The surface of interest on ApaG, a protein from Pseudomonadota, is a patch of β-strands and neighbouring loops where nonpolar side chains lie among polar and charged ones. The binder intended to cover it is a nanobody (VHH).

Target sequence: MAQPRFDCSVRVQYLEDRSEPPDGPYAFSYTVTVRNTGDIAAQLVARHWIVTDAQGQVEEVRGLAVVGHQPLLAPGESFEYTSWTMIATPFGRMRGTFFCMTEDAHAFEAPVPEFALVSPGQLH

Starting nanobody sequence: QLQLVESGGGLVQAGGSLRLSCTASGSTSAMGWFRQGPGKEREFVAVIIVSDGGTYYVDSVKGRFTISRDNAKNTLYLQMNSLKSEDTAVYYCAALSKRYGTRLYWGKGTRVTVSS

Predicted structure:
């Protein structure tokens, strides 16, 4: 029996040139690495992001896969992409889910664990 | 305007523990700690989101530092365990006001020195 699995990791970078401290907005790029740690080839089909700022405002983003791609990953393969987001506060958080399909047409989800969006702070 | 008063800094030996406190003069939506080491830029340490209690830490302090808040006292804490020399810094309390705006307010800082 095939065991589909994607593992996701994220690196975040504050984008000073797209941010307007001290009142916002605050922009961040995020680079997602998706690795097929399962034993069957599978495709990233769609994504769901939940972005929450420190005042409690929530934005949800849904769409077909990632930046115009729906990559098919063989076991052991990785795919990496970078995108960006804005929040109104210098702190926030993001979490998500990739919706995936094995090459033999079984659906599964790959969670993206929650990660922080943190500006470096303002000096006086 | 929101005023933040830190306390609890001091000199401590490596491997030791210290607890920082920060009291806010008004309601906050988030509170956190930043630090500035000698010759370095100010860096994020930890934050707590008041609405849901979510906490986030810089990787270098995970498992050693714990951020918490006492709602009744409007006081933020940072419990620092297993201290290392690289934790030596001025620690600043920061907060977002609950009423308006997205601007951080800052305390004056409290110095932590970790000796060998």
């Amino acid at each position: 029996m095939a065991q589909p699995r994607f593992d996701c990791s994220v690196r975040v970078q504050y984008l000073e040139d797209r941010s307007e401290p001290p009142d916002g907005p605050y922009a961040f790029s995020y680079t997602v690495t998706v690795r097929n740690t399962g034993d069957i080839a599978a495709q990233l089909v769609a994504r769901h992001w939940i972005v929450t700022d420190a005042q409690g405002q929530v934005e949800e983003v849904r769409g077909l896969a990632v930046v115009g791609h729906q990559p098919l990953l063989a076991p052991g393969e990785s795919f990496e992409y970078t995108s960006w987001t804005m929040i109104a506060t210098p702190f926030g958080r993001m979490r998500g889910t990739f919706f995936c399909m094995t090459e033999d047409a079984h659906a599964f989800e790959a969670p993206v664990p929650e990660f922080a969006l943190v500006s470096p702070g303002q000096l006086h | 305007q929101l005023q933040l008063v830190e306390s609890g800094g001091g000199l401590v030996q490596a491997g030791g523990s210290l607890r920082l406190s920060c009291t806010a003069s008004g309601s906050t939506s988030a509170m956190g700690w930043f630090r500035q080491g000698p010759g370095k830029e100010r860096e994020f340490v930890a934050v707590i989101i008041v609405s849901d209690g979510g906490t986030y830490y810089v990787d270098s302090v995970k498992g050693r530092f714990t951020i918490s808040r006492d709602n009744a006292k409007n006081t933020l804490y940072l419990q620092m365990n297993s201290l290392k020399s690289e934790d030596t810094a001025v620690y600043y309390c920061a907060a977002l006001s609950k009423r308006y705006g997205t601007r951080l307010y800052w305390g004056k800082g409290t110095r932590v020195t970790v000796s060998s």

All structures and changes in binding described here come from computation, not experiment. Residues are numbered sequentially along each chain, without an antibody numbering scheme. Each candidate carries one mutation in the binder and is compared with the parent sequence, the best design up to that point. The starting nanobody has no reliably predicted position on ApaG.

## Candidate 1: Y56->H

Histidine replaces Y56, which lies at the end of the second binding loop, CDR2, and has no assignable contacts. The mutation is predicted to be tolerated, with no clear gain, and the parent sequence stays. With the smaller, more polar ring, the binder's placement remains uncertain.

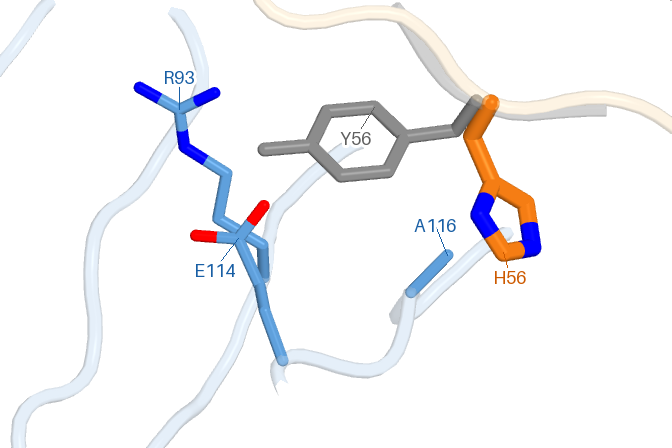
Y56->H is shown with the old side chain in gray, the new one in orange, and target residues R93, E114 and A116 in blue. Here and below, any dashes link polar atoms that lie close in one sampled model; only those that persist from model to model count as bonds in the text.

## Candidate 2: D52->S

D52 in CDR2, also without a known partner, gives up its negative charge for a small hydroxyl group. This is predicted to be damaging. Neither complex is modelled reliably enough to show why.

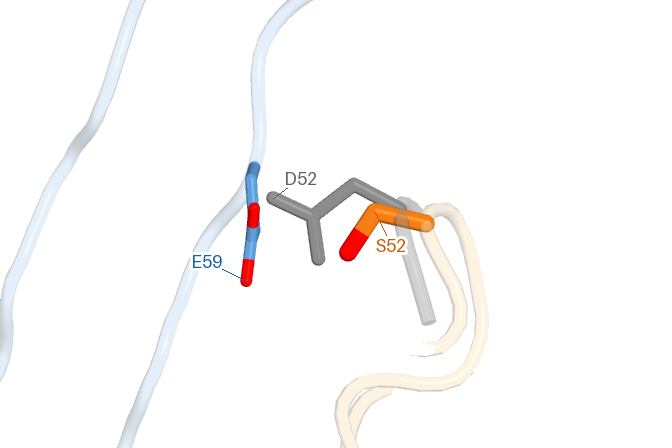
D52->S is shown with target E59, the old binder superposed on the new pose.

## Candidate 3: R103->I

In the third binding loop, CDR3, the long, cationic R103 has undefined contacts and becomes a branched, nonpolar isoleucine. The exchange is predicted to be damaging, and no dependable binding mode emerges to explain it.

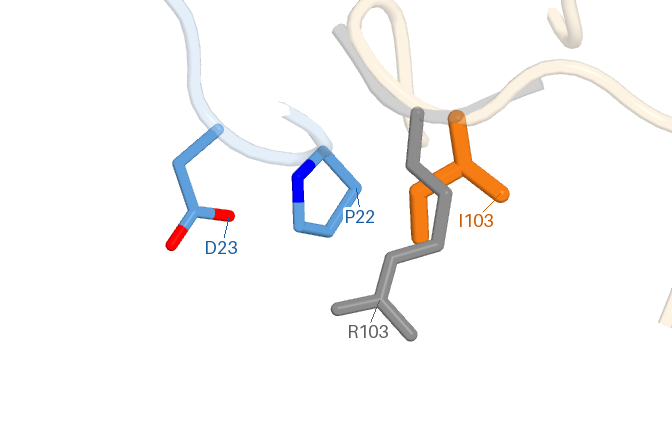
R103->I is shown with target P22 and D23.

## Candidate 4: R103->W

The same arginine becomes a bulky, aromatic tryptophan, a change also predicted to be damaging. Placement is still unresolved, but the two replacements together suggest that arginine's charge or flexibility is useful here.

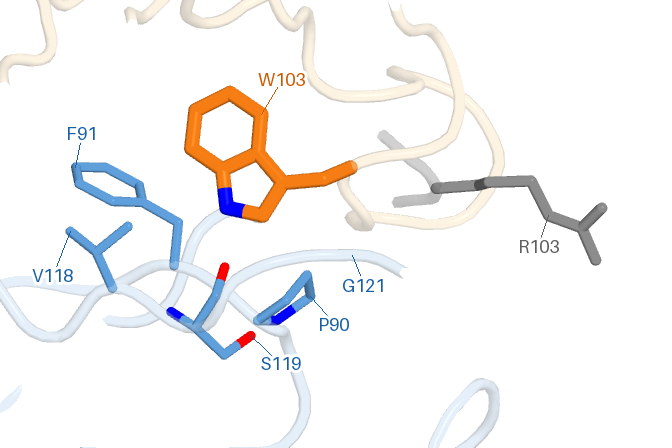
R103->W is shown with target P90, F91, V118, S119 and G121, the old binder superposed on the new pose.

## Candidate 5: Y56->R

A flexible, positively charged arginine takes the place of Y56, whose partners remain unknown. The effect is predicted to be damaging. Since histidine is tolerated, the position may prefer a ring, although there are no trustworthy contacts to support this.

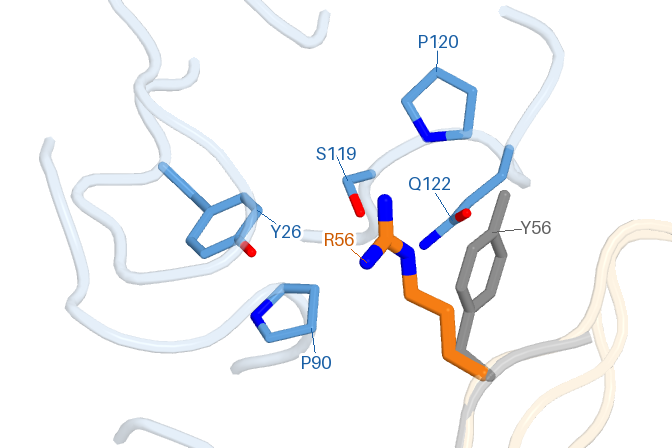
Y56->R is shown with target Y26, P90, S119, P120 and Q122, the old binder superposed on the new pose.

## Candidate 6: L96->F

L96, near the start of CDR3 and without established contacts, is enlarged to phenylalanine. The mutation is predicted to be damaging. The complex stays too uncertain for a structural explanation.

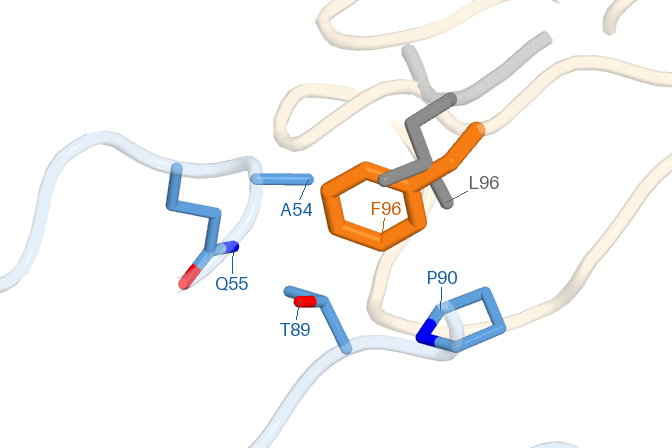
L96->F is shown with target A54, Q55, T89 and P90.

## Candidate 7: I49->F

I49, near the start of CDR2 and likewise without established contacts, becomes phenylalanine. This is predicted to be advantageous, and the candidate becomes the parent sequence.

The nanobody now adopts a well-defined pose, with F49 resting against target A54, F91, G92 and R93. Because glycine has no side chain, the target strand at G92 probably leaves room for a flat ring to lie close. Such a ring could span the neighbouring residues more fully than the shorter, β-branched isoleucine.

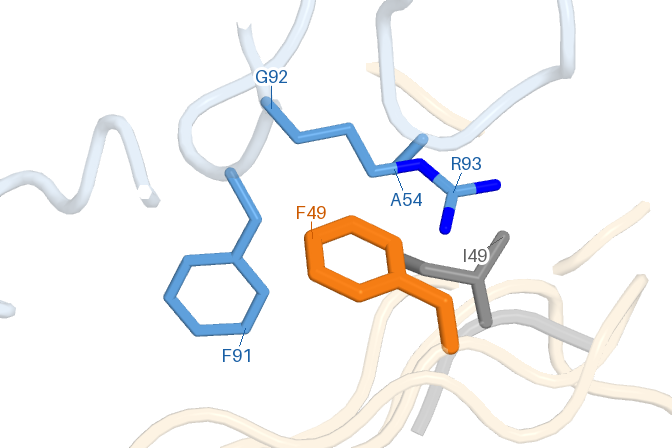
I49->F is shown with target A54, F91, G92 and R93.

## Candidate 8: Y56->H

Histidine is tried again at position 56, now alongside F49. Here Y56 hydrogen-bonds to target E114 and lies against E114, F115 and A116. The mutation is predicted to be advantageous and is carried forward.

H56 keeps the same contacts, while binder S29 loses a hydrogen bond to the backbone of target A54, so the contacts do not explain the gain. The contrast with candidate 1 suggests that a substitution may show its value only once the binder has a settled position.

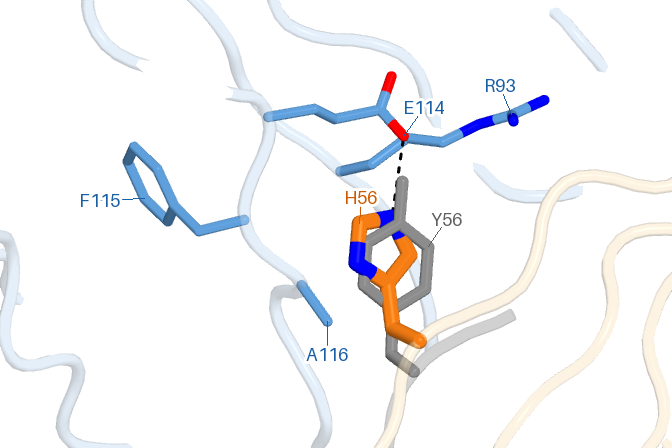
Y56->H is shown with target R93, E114, F115 and A116.

## Candidate 9: F49->M

Methionine replaces the F49 ring that covers target A54, F91, G92 and R93. The change is predicted to be severely damaging.

M49 retains the first three partners but not R93. Binder T102 also loses its contact with target D23 and its backbone hydrogen bond to target Y26. Binder S29 regains its bond to target A54, and binder L96 reaches target A54 and T89, without making up the deficit. A flexible nonpolar chain seems a poor substitute for a broad, rigid ring.

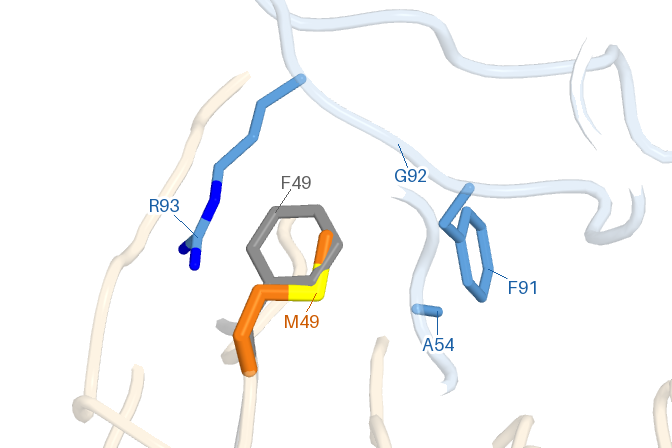
F49->M is shown with target A54, F91, G92 and R93.

## Candidate 10: L96->E

L96, which sits against target P90 and F91, becomes glutamate. This is predicted to be strongly damaging.

E96 keeps both contacts and adds a hydrogen bond to the F91 backbone. Further bonds form from binder R42 to the backbone of target P120 and G121, and from the backbone of binder S97 to target Q55. The cost of stripping water from a carboxylate beside nonpolar residues probably outweighs these additions.

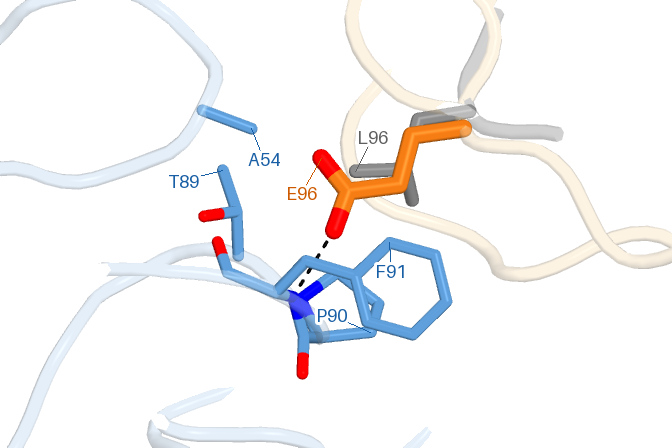
L96->E is shown with target A54, T89, P90 and F91.

## Candidate 11: S29->V

In the first binding loop, CDR1, S29 only grazes target A54 and Q55. Its replacement by valine is predicted to be advantageous, and V29 joins F49 and H56 in the parent sequence.

V29 settles against target A54, whose methyl group plausibly suits a small hydrophobic neighbour better than a hydroxyl. Elsewhere, binder R42 gains hydrogen bonds to the backbone of target P120 and G121. These may help, although candidate 10 shows that they do not guarantee a predicted improvement.

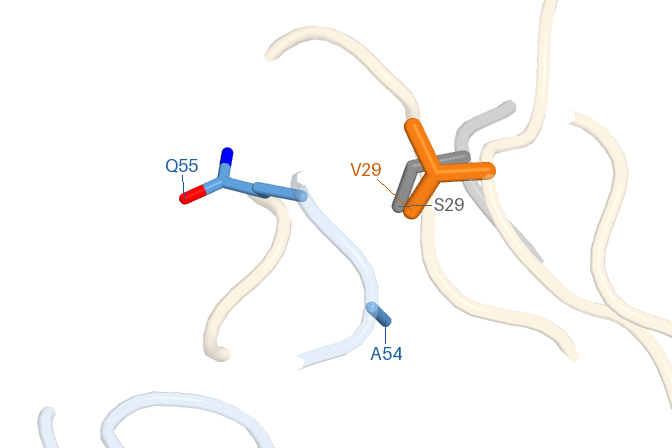
S29->V is shown with target A54 and Q55.

## Candidate 12: L96->Y

Tyrosine is substituted for L96, which still contacts target P90 and F91. The result is predicted to be highly damaging.

Y96 touches target A54, Q55, T89 and P90 and hydrogen-bonds to Q55, but it leaves target F91, which binder A30 now meets. Together with the earlier phenylalanine, this suggests that an aromatic ring fits here less well than leucine, even when it reaches more of the target.

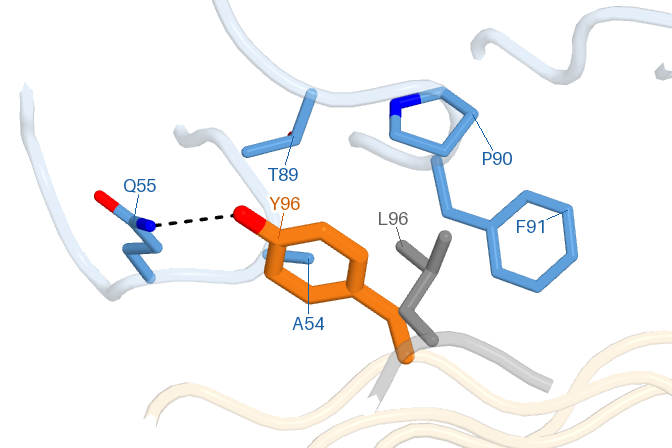
L96->Y is shown with target A54, Q55, T89, P90 and F91.

## Candidate 13: F49->D

F49, lying across target A54, F91, G92 and R93, becomes aspartate. The mutation is predicted to be severely damaging, and the nanobody can no longer be placed with confidence. Although target R93 offers an opposite charge, a short carboxylate presumably cannot replace the ring's nonpolar surface.

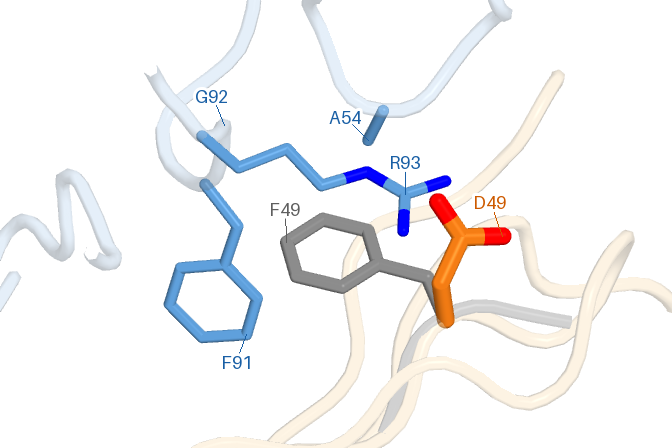
F49->D is shown with target A54, F91, G92 and R93, the variant superposed on the earlier pose.

## Candidate 14: H56->Y

H56, which hydrogen-bonds to target E114 and contacts E114, F115 and A116, reverts to tyrosine. The reversion is predicted to be damaging.

Y56 preserves these interactions and also touches target R93. The result agrees with candidate 8 and may reflect a better fit of the compact imidazole ring, but the contacts alone do not account for it.

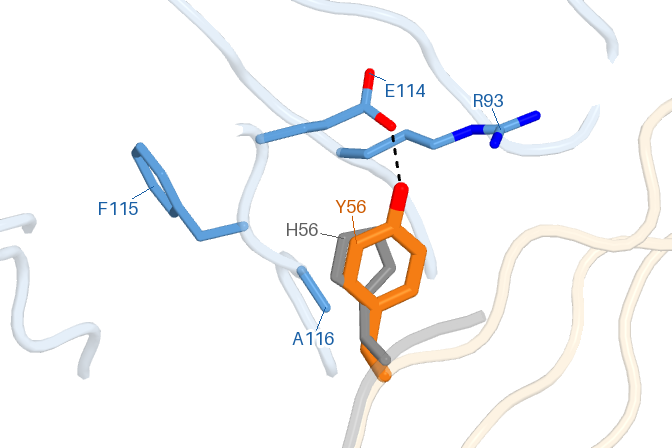
H56->Y is shown with target R93, E114, F115 and A116.

## Candidate 15: D52->T

In the parent sequence, D52 forms a salt bridge with target R93. Exchanging it for threonine is predicted to be strongly damaging.

T52 scarcely reaches the arginine, and binder S51 loses its own hydrogen bond to it. In CDR3, binder T102 and R103 lose their packing against target D23 and P22, respectively. The charge pair may therefore steady more of the interface than its immediate surroundings.

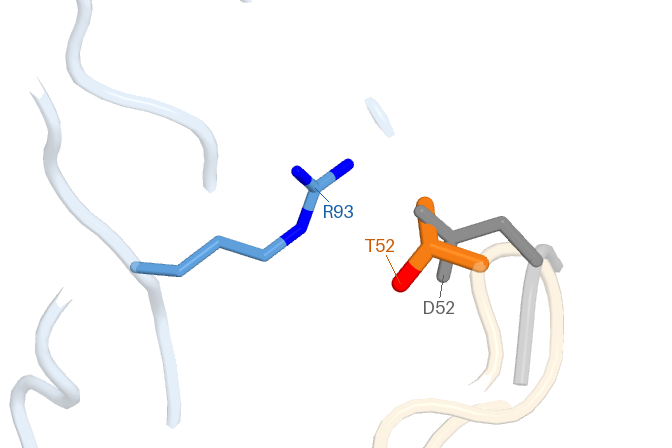
D52->T is shown with target R93.

## Candidate 16: D52->Q

Glutamine, longer and neutral, replaces the same aspartate opposite target R93. This too is predicted to be highly damaging.

Q52 hydrogen-bonds to the arginine, but the salt bridge and the bond from binder S51 are gone. Serine, threonine and glutamine all fall short here, which suggests that polarity cannot stand in for the negative charge.

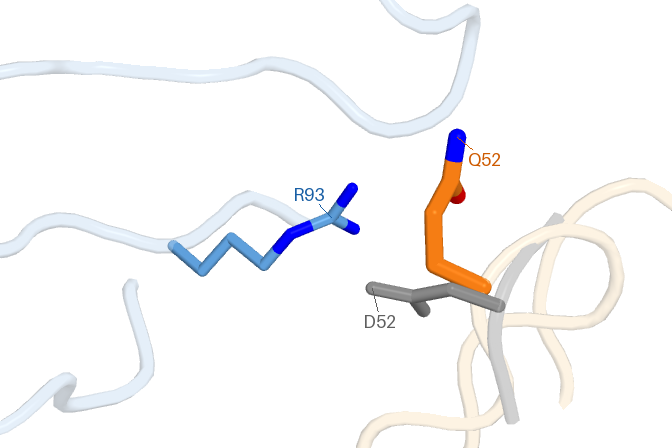
D52->Q is shown with target R93.

## Candidate 17: A30->P

A30 in CDR1, in marginal contact with target A54 and F91, becomes proline. The substitution is predicted to be severely damaging.

P30 presses against target A54, but binder V29 loses that contact. Binder L96 also parts from target F91, and binder R42 loses its bond to the backbone of target P120. Proline's restricted backbone probably reshapes the loop and shifts how the nanobody sits.

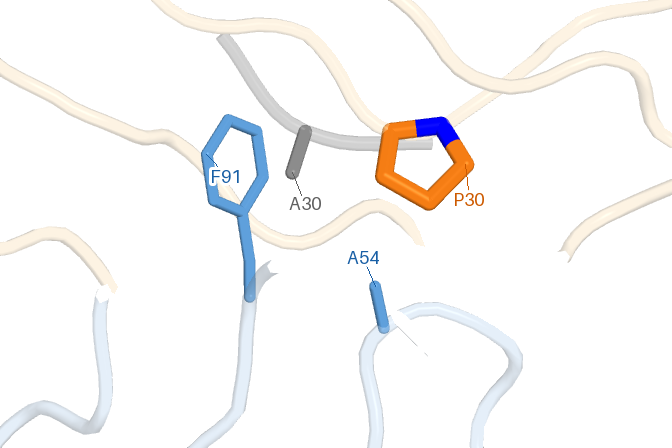
A30->P is shown with target A54 and F91.

## Candidate 18: F49->N

Asparagine takes the place of F49 and its packing against target A54, F91, G92 and R93. The effect is predicted to be strongly damaging.

The nanobody moves to a different pose, where N49 hydrogen-bonds to the backbone of target D104 and A105. As asparagine is neutral, loss of the ring seems the common weakness of the replacements at this position.

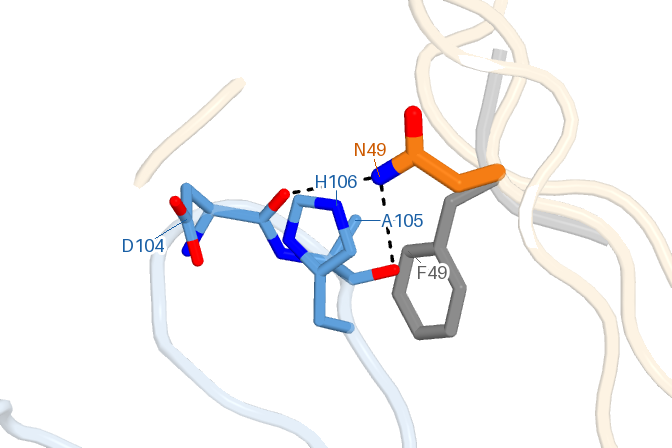
F49->N is shown with target D104, A105 and H106, the old binder superposed on the new pose.

## Candidate 19: L104->N

Binder L104 in CDR3 leans on target F91 and is changed to asparagine. This is predicted to be highly damaging.

N104 contacts target P90 instead, while binder A30 meets target F91 and binder F34 meets target S119. Although similar to leucine in size, the polar amide is probably a poor partner for the target's phenyl ring.

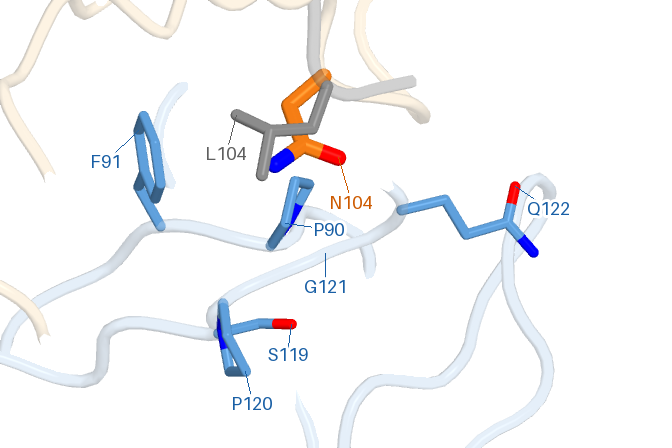
L104->N is shown with target P90, F91, S119, P120, G121 and Q122.

## The resulting interface

The best design overall is candidate 11, which combines S29->V, I49->F and Y56->H. It has a confidently modelled interface and is predicted to bind far better than the starting nanobody.

Final sequence: QLQLVESGGGLVQAGGSLRLSCTASGSTVAMGWFRQGPGKEREFVAVIFVSDGGTHYVDSVKGRFTISRDNAKNTLYLQMNSLKSEDTAVYYCAALSKRYGTRLYWGKGTRVTVSS

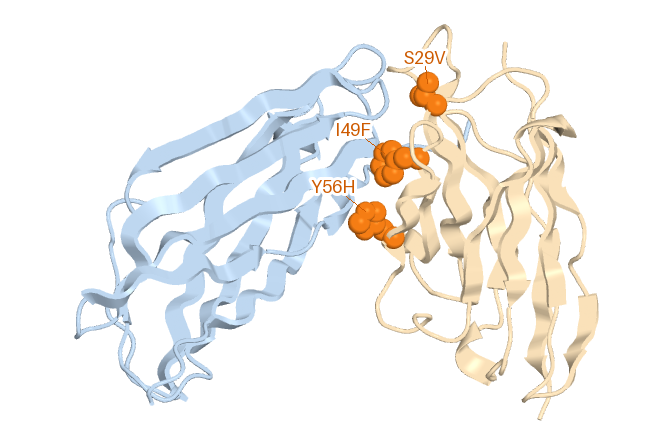
The whole complex is shown with ApaG in pale blue, the nanobody in pale orange, and the mutated side chains V29, F49 and H56 as orange spheres.

The predictions favor a binder that surrounds target F91 with nonpolar side chains, here binder F34, V47, F49, L96 and L104. Around this core, binder R42, F44, Y92 and W106 engage the target's C-terminal stretch between V118 and L123, although no mutation tests them. Binder T102 and R103 meet the target loop at P22 and D23, with arginine preferred over isoleucine or tryptophan in the starting sequence.

The clearest predicted preferences in the binder are an aromatic ring at 49, a negatively charged aspartate at 52 facing target R93, and leucine at 96 and 104. A small hydrophobic valine at 29 and a compact histidine at 56 add to these. The predictions disfavor flexible or polar replacements at 49, neutral residues at 52, charge or aromatic bulk at 96, a polar amide at 104 and proline at 30, even when such changes create new contacts.